# Designing a minibinder against a BON domain-containing protein

The target was a BON domain-containing protein from an Acidobacteriota bacterium.

Target sequence: MEAEILSDGRVVLQGEVVRPTTSDDAENRVRRIESVSGVVNEIKVLSLSPRDSELRIALYRAIYDWNSPLFRYAMRAMPPIHIIVENGRVTLKGAVATQLESQLASNAANHVSGIFEVRNELRVDN

Starting binder sequence: GPEVTITEIIPDYDEDDEPTFLLPYEVDGEQVINQVRVPPGVSPEELLERLRRAAENGDIEFLLN

Modelled complex:
């Protein structure tokens, strides 16, 4: 499911809400879907683990910390270090300019609580 | 449905390394994280700009009711 950009510039978020794993209470807010404009949508929780979603945010903040040399990469809409989380395991993909930057990214990720493993698959494109 | 305020838009990649944005917000004191995929034919930069403008103007509607 995807975001829809209307001709008047409004954004309708159709489909996916990332929430904790299923409980009846969490799902009630997602299942009620009706569109006044005639678009019928179903919004579902897609996160494999709510912890993984929290880890993604924590990892983003740790890697692209304001005081880190990597912060300059966060000035793009999609920063070049891809932070892939699955079941508490992190894979860093993409490319950085130097081996030091690759090591800084790994070091930052390893200091985030709740991570079982960090796998560094970054390329160095220098 | 309930009105929410989006104050943070975080670039992300899903498990398949596809670009998304995470939109954390709060409903009834509970954190909710919405994941928005970048549609085909739309650049991530364009989507981010529209999300930012919609959040500033209060124009984001969630079809959760």
């Amino acid at each position: 499911m995807e975001a829809e950009i209307l001709s008047d510039g409004r954004v309708v978020l159709q489909g996916e809400v990332v929430r904790p794993t299923t409980s009846d209470d969490a799902e009630n807010r997602v299942r009620r879907i009706e569109s006044v404009s005639g678009v019928v949508n179903e919004i579902k929780v897609l996160s494999l683990s709510p912890r993984d979603s929290e880890l993604r945010i924590a990892l983003y903040r740790a890697i692209y910390d304001w005081n880190s040399p990597l912060f300059r990469y966060a000035m793009r809409a999609m920063p070049p270090i891809h932070i892939i989380v699955e079941n508490g395991r992190v894979t860093l993909k993409g490319a950085v300019a130097t081996q030091l930057e690759s090591q800084l990214a790994s070091n930052a990720a390893n200091h985030v609580s709740g991570i079982f493993e960090v796998r560094n698959e970054l390329r160095v494109d220098n | 449905g309930p009105e929410v305020t989006i104050t943070e838009i975080i670039p992300d990649y899903d498990e398949d390394d596809e670009p998304t944005f995470l939109l954390p917000y709060e409903v009834d004191g509970e954190q909710v994280i919405n994941q928005v995929r970048v549609p085909p034919g739309v650049s991530p930069e364009e989507l981010l700009e529209r999300l930012r403008r919609a959040a500033e103007n209060g124009d984001i509607e969630f079809l959760l009711n």

All structures and binding effects described here were computed, not measured.

## The binder's second and third strands

Step 1 changed the binder's Asp17 to Ile, Val36 to Tyr and Asn65 to Tyr. On the target, Asp17 had hydrogen-bonded to His82 and touched Ile84, while Val36 had met Ala3 and Leu13; Asn65 had no regular partner. Predicted affinity decreased sharply. The variant could not be placed reliably, perhaps partly because isoleucine cannot supply that hydrogen bond.

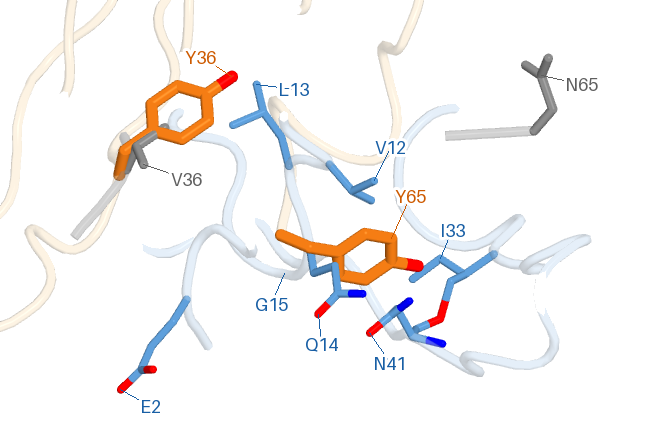
Asn65 to Tyr and Val36 to Tyr, overlaid on the earlier pose, with old side chains gray, new ones orange and target residues, including Leu13 and Asn41, blue. Dashes in these pictures mark polar contacts in a single prediction; the text follows the consensus of the predictions, so the two can differ.

Step 2 changed Ile33, which rested against target Ser53 and Ile57, to Arg. The result was expected to be a much weaker binder. No dependable binding mode emerged, plausibly because a charge suited this partly nonpolar contact poorly.

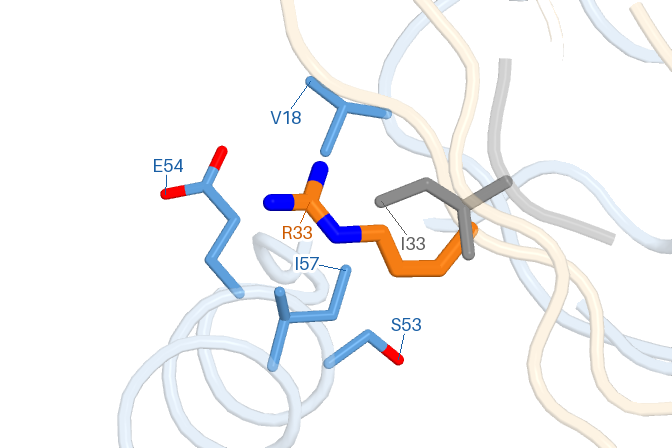
Ile33 to Arg, with target Ser53, Glu54 and Ile57.

Step 3 changed Gln31, which grazed target Ile57, to Arg. This was predicted to be beneficial and was carried forward. The binder shifted, losing contacts with target Arg56 and Ile84, but Arg31 formed a salt bridge with target Glu54 that probably outweighed them.

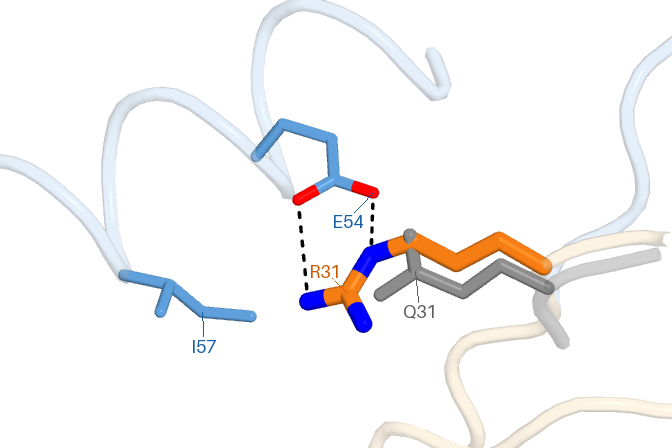
Gln31 to Arg, with target Glu54 and Ile57.

Step 4 combined Leu22 to Gln, Val32 to Ile and Asp59 to Phe. The first two had only brushed the target, whereas Asp59 had touched target Arg10 and shared a backbone hydrogen bond with Val11. The combination was far inferior by the score to the best design so far. Without a trustworthy complex, the cause remained unclear.

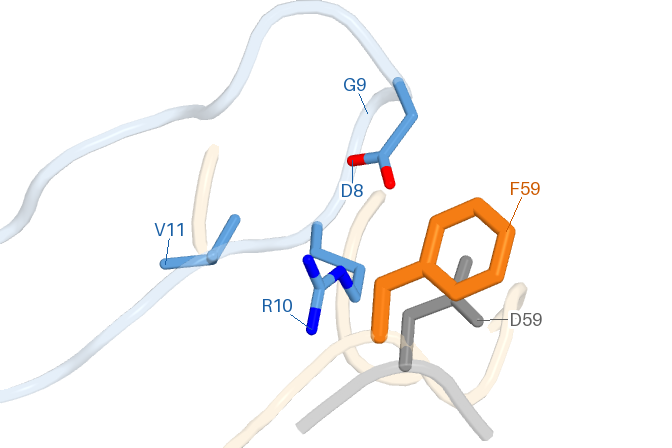
Asp59 to Phe, with target Arg10 and Val11.

Step 5 changed Glu8 to Tyr, Glu30 to Gln and Pro40 to Val. Respectively, these had formed a salt bridge with target Arg61, leaned on its Pro20 and skimmed its Glu2. Predicted affinity decreased. In a shifted pose, Tyr8 hydrogen-bonded to Arg61 while the other two disengaged. Losing the charge pair may have contributed.

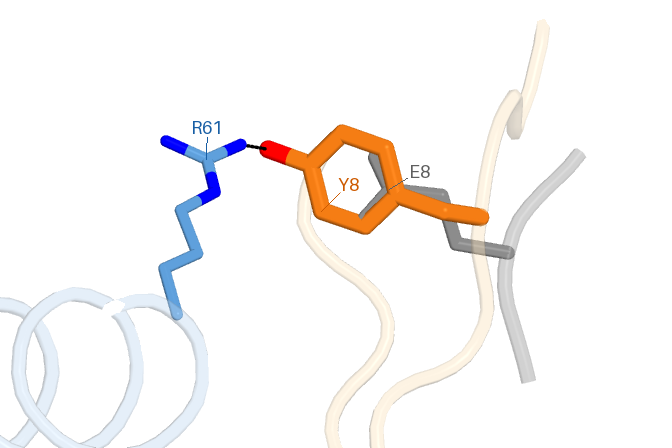
Glu8 to Tyr, with target Arg61.

Step 6 changed Gln35, in faint contact with target Leu48, to Met. The substitution was predicted to be neutral and was not kept. Met35 settled against Leu48, but the binder moved and its Leu64 left target Val17, so gains and losses may have cancelled.

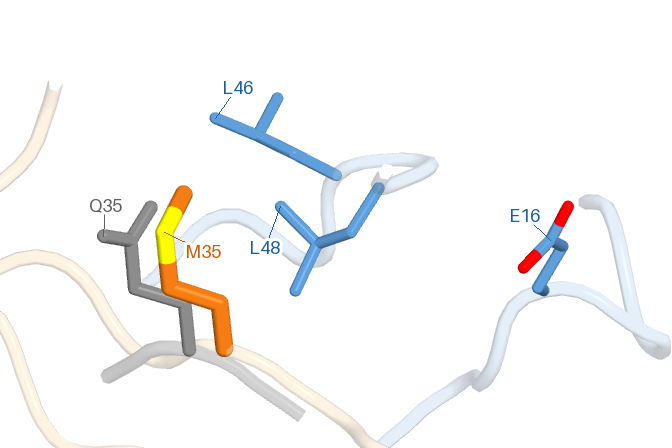
Gln35 to Met, with target Leu46 and Leu48.

## The binder's helix and other flanking contacts

Step 7 changed Arg31 to Asn, Pro44 to Glu and Glu45 to Asp, residues whose target partners had been Glu54, Met78 and Ala77, respectively. Together they were expected to reduce affinity greatly. Glu44 still touched Met78, Asp45 hardly reached Ala77, and Asn31 lost the salt bridge, a likely contributor given step 3.

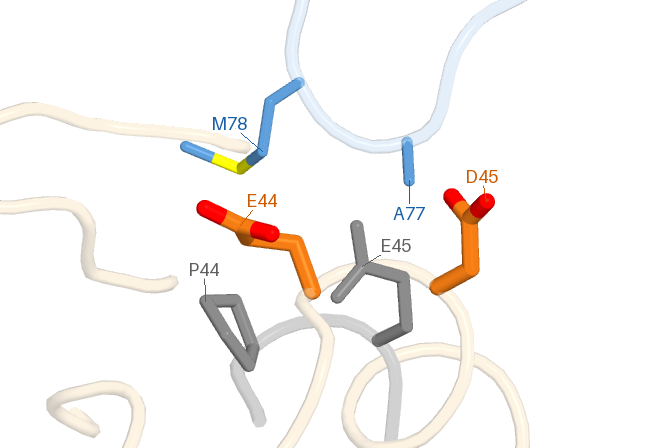
Pro44 to Glu and Glu45 to Asp, with target Ala77 and Met78.

Step 8 changed only Glu45, beside target Ala77, to Tyr. This was predicted to be strongly deleterious. Tyr45 made little contact, binder Ile33 left target Glu54, and binder Arg37 approached target Lys44. The bulky ring may have disturbed the fit, bringing those positive charges together.

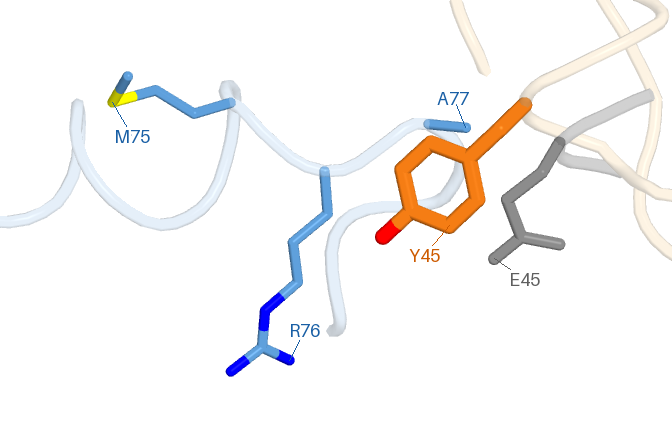
Glu45 to Tyr, with target Met75, Arg76 and Ala77.

Step 9 changed Leu63, a loop residue lying against target Val12, to Lys. The variant was expected to be a weaker binder. The pose moved and Lys63 met target Val30 instead, suggesting that the original site preferred a nonpolar partner.

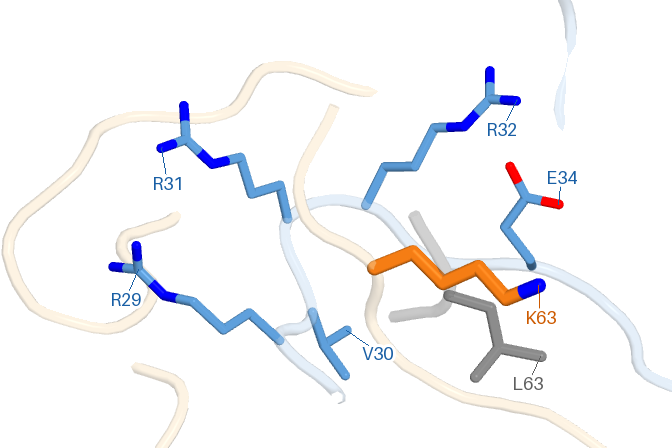
Leu63 to Lys, with the old binder overlaid on the new pose, near target Val30 and Arg31.

Step 10 changed Leu22, on the second strand and loosely touching target Ser53, Arg56 and Ile57, to Tyr. It was inferior by the score. Tyr22 hydrogen-bonded to Arg56, but the binder shifted, separating its Pro11 from target Met78 and its Glu61 from target Arg10. Accommodating the ring probably cost more than the bond returned.

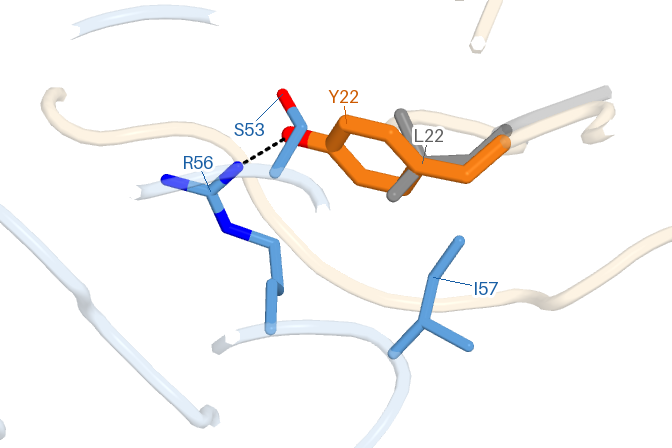
Leu22 to Tyr, with target Ser53, Arg56 and Ile57.

Step 11 changed Leu51, a helix residue just reaching target Val11 and Leu13, to Phe. Predicted affinity fell steeply. Phe51 found no lasting partner, and the binder's tail lost contacts with target Arg10, Leu13 and Val17, possibly because the larger side chain displaced it.

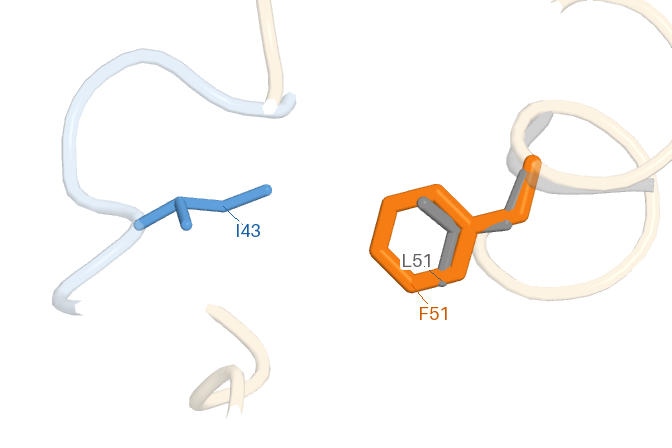
Leu51 to Phe, with the old binder overlaid on the new pose, near target Ile43.

Step 12 combined Gln35 to Leu, Glu45 to Gly and Leu48 to Tyr. Gln35 had grazed the target's own Leu48, and the other two had lain against target Ala77. A large reduction in affinity was expected. Leu35 gained a backbone hydrogen bond with target Met1, Tyr48 stayed on Ala77, and Gly45 scarcely reached it. These contacts explained little, though glycine may have destabilized the helix.

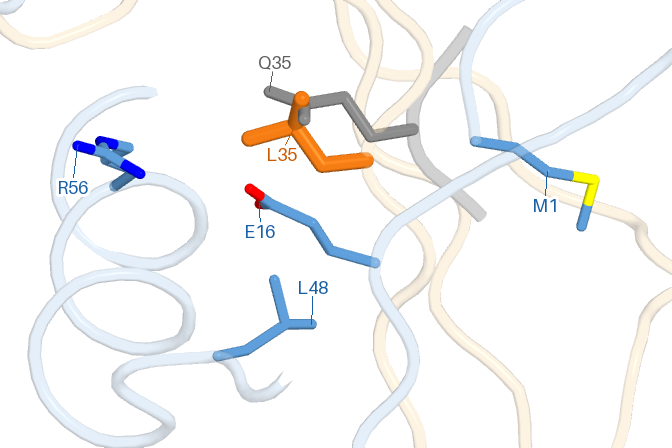
Gln35 to Leu, with target Met1 and Leu48.

## Around target Arg56, Met78 and His82

Step 13 changed Asp12, which formed a salt bridge with target Arg56, to Ser. Predicted affinity increased, and Ser12 joined Arg31 in the best design so far. Serine itself made only light contact, but binder Tyr13 and Asp17 now reached target Ile84, and binder Leu22 met Arg56. The smaller, neutral residue apparently allowed packing worth more than the salt bridge.

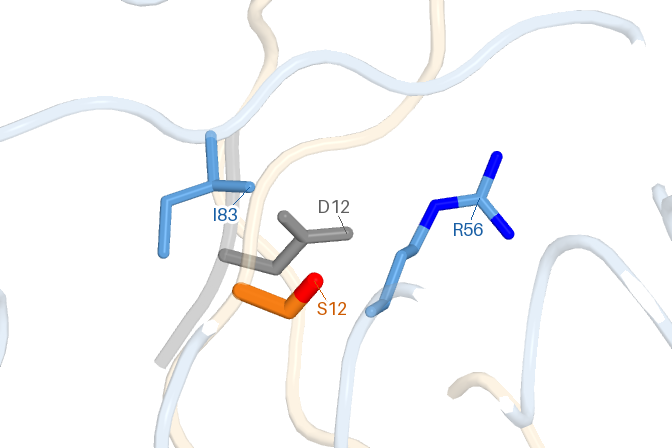
Asp12 to Ser, with target Arg56 and Ile83.

Step 14 changed Glu45, still against target Ala77, to Ala. Predicted affinity was essentially unchanged, and Glu45 stayed. Ala45 only skimmed Ala77 in a shifted pose, implying that this contact mattered little and that tyrosine's problem had been bulk.

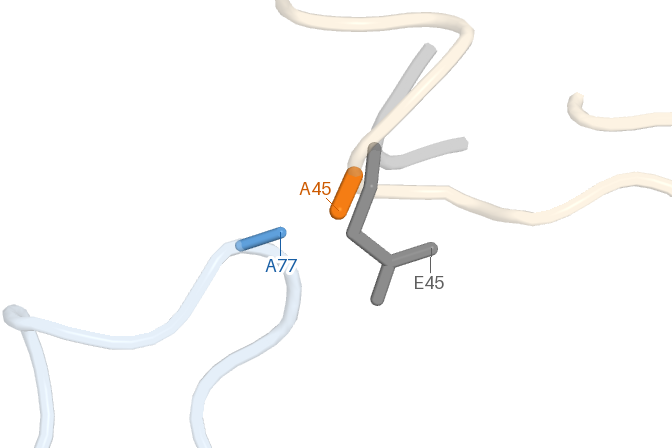
Glu45 to Ala, with target Ala77.

Step 15 changed Tyr13 to Leu. The tyrosine had nestled against target Met78, His82 and Ile84, hydrogen-bonding to His82 and the backbone of Pro79. The substitution was predicted to be severely deleterious. No credible complex formed in the model, probably because leucine offers neither the flat ring nor the hydroxyl.

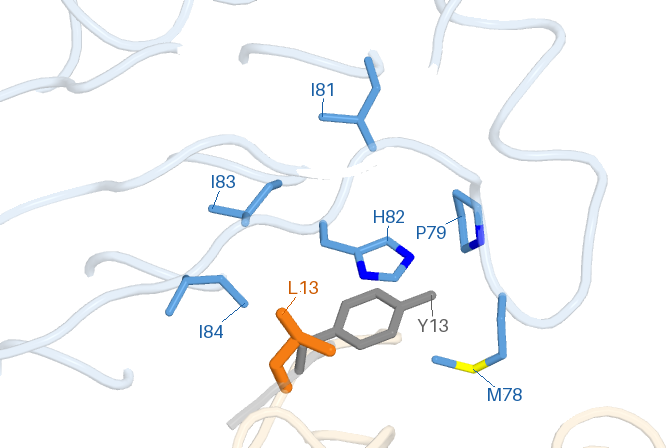
Tyr13 to Leu, overlaid on the earlier pose, with target Met78, Pro79, His82 and Ile84.

Step 16 changed Asp14 to Glu, Asp17 to Tyr and Val36 to Gln. On the target, Asp14 had brushed Ile84, Asp17 had engaged His82 and Ile84, and Val36 had touched Leu13. The variant was far inferior by the score, and its placement was uncertain. As in step 1, positions 17 and 36 changed together, so either could have mattered.

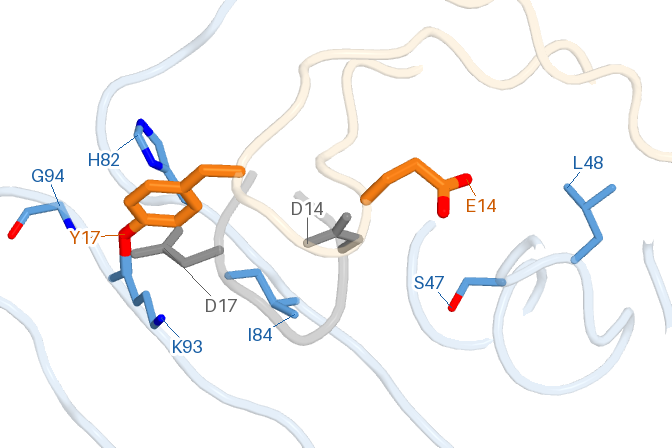
Asp17 to Tyr and Asp14 to Glu, with target His82, Ile84 and Lys93.

Step 17 combined Asp16 to Glu, Gln35 to Met and Arg50 to Ile. Asp16 had lacked a consistent partner, Gln35 had grazed target Leu46 and Leu48, and Arg50 had touched target Ile5. The set was expected to enhance affinity and was kept. In a shifted pose, Met35 lay against target Leu46, Leu48 and Arg56 and shared a backbone hydrogen bond with Leu46. Ile50 met target Val39, while Glu16 remained free. Added nonpolar packing probably helped, but no substitution could be credited individually, and Met35 alone had earlier appeared neutral.

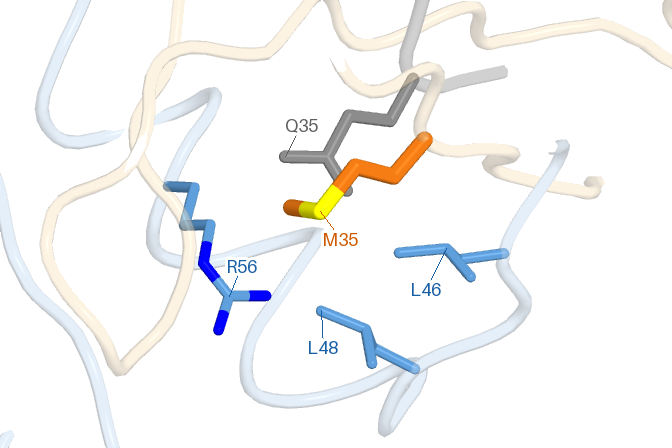
Gln35 to Met, with target Leu46, Leu48 and Arg56.

## The whole interface

The overall best design carried Ser12, Glu16, Arg31, Met35 and Ile50. Its interface was modelled with confidence, and it was expected to be a much stronger binder than the starting design.

Final binder sequence: GPEVTITEIIPSYDEEDEPTFLLPYEVDGERVINMVRVPPGVSPEELLEILRRAAENGDIEFLLN

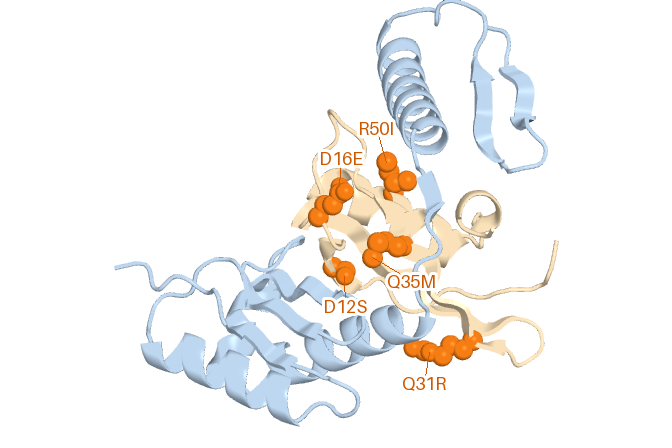
The final complex, with the target pale blue, the binder pale orange and side chains that differ from the start as orange spheres.

The predictions favored a binder with a hydrogen-bonding aromatic ring at position 13, facing target Met78, Pro79 and His82, probably supported by the binder's Asp17. They also favored nonpolar Ile33 against target Ile57, positive Arg31 opposite target Glu54, and a small neutral residue at position 12. Less certainly, because these changed in groups, they favored acidic Glu8 beside target Arg61, and nonpolar Met35 and Ile50 near target Leu46 and Val39.

They disfavored removing the binder's Tyr13, placing positive charges at its positions 33 or 63, and adding aromatic bulk at 22, 45 or 51. A single polar bond gained or lost was a poor guide to predicted affinity when the surrounding packing changed too.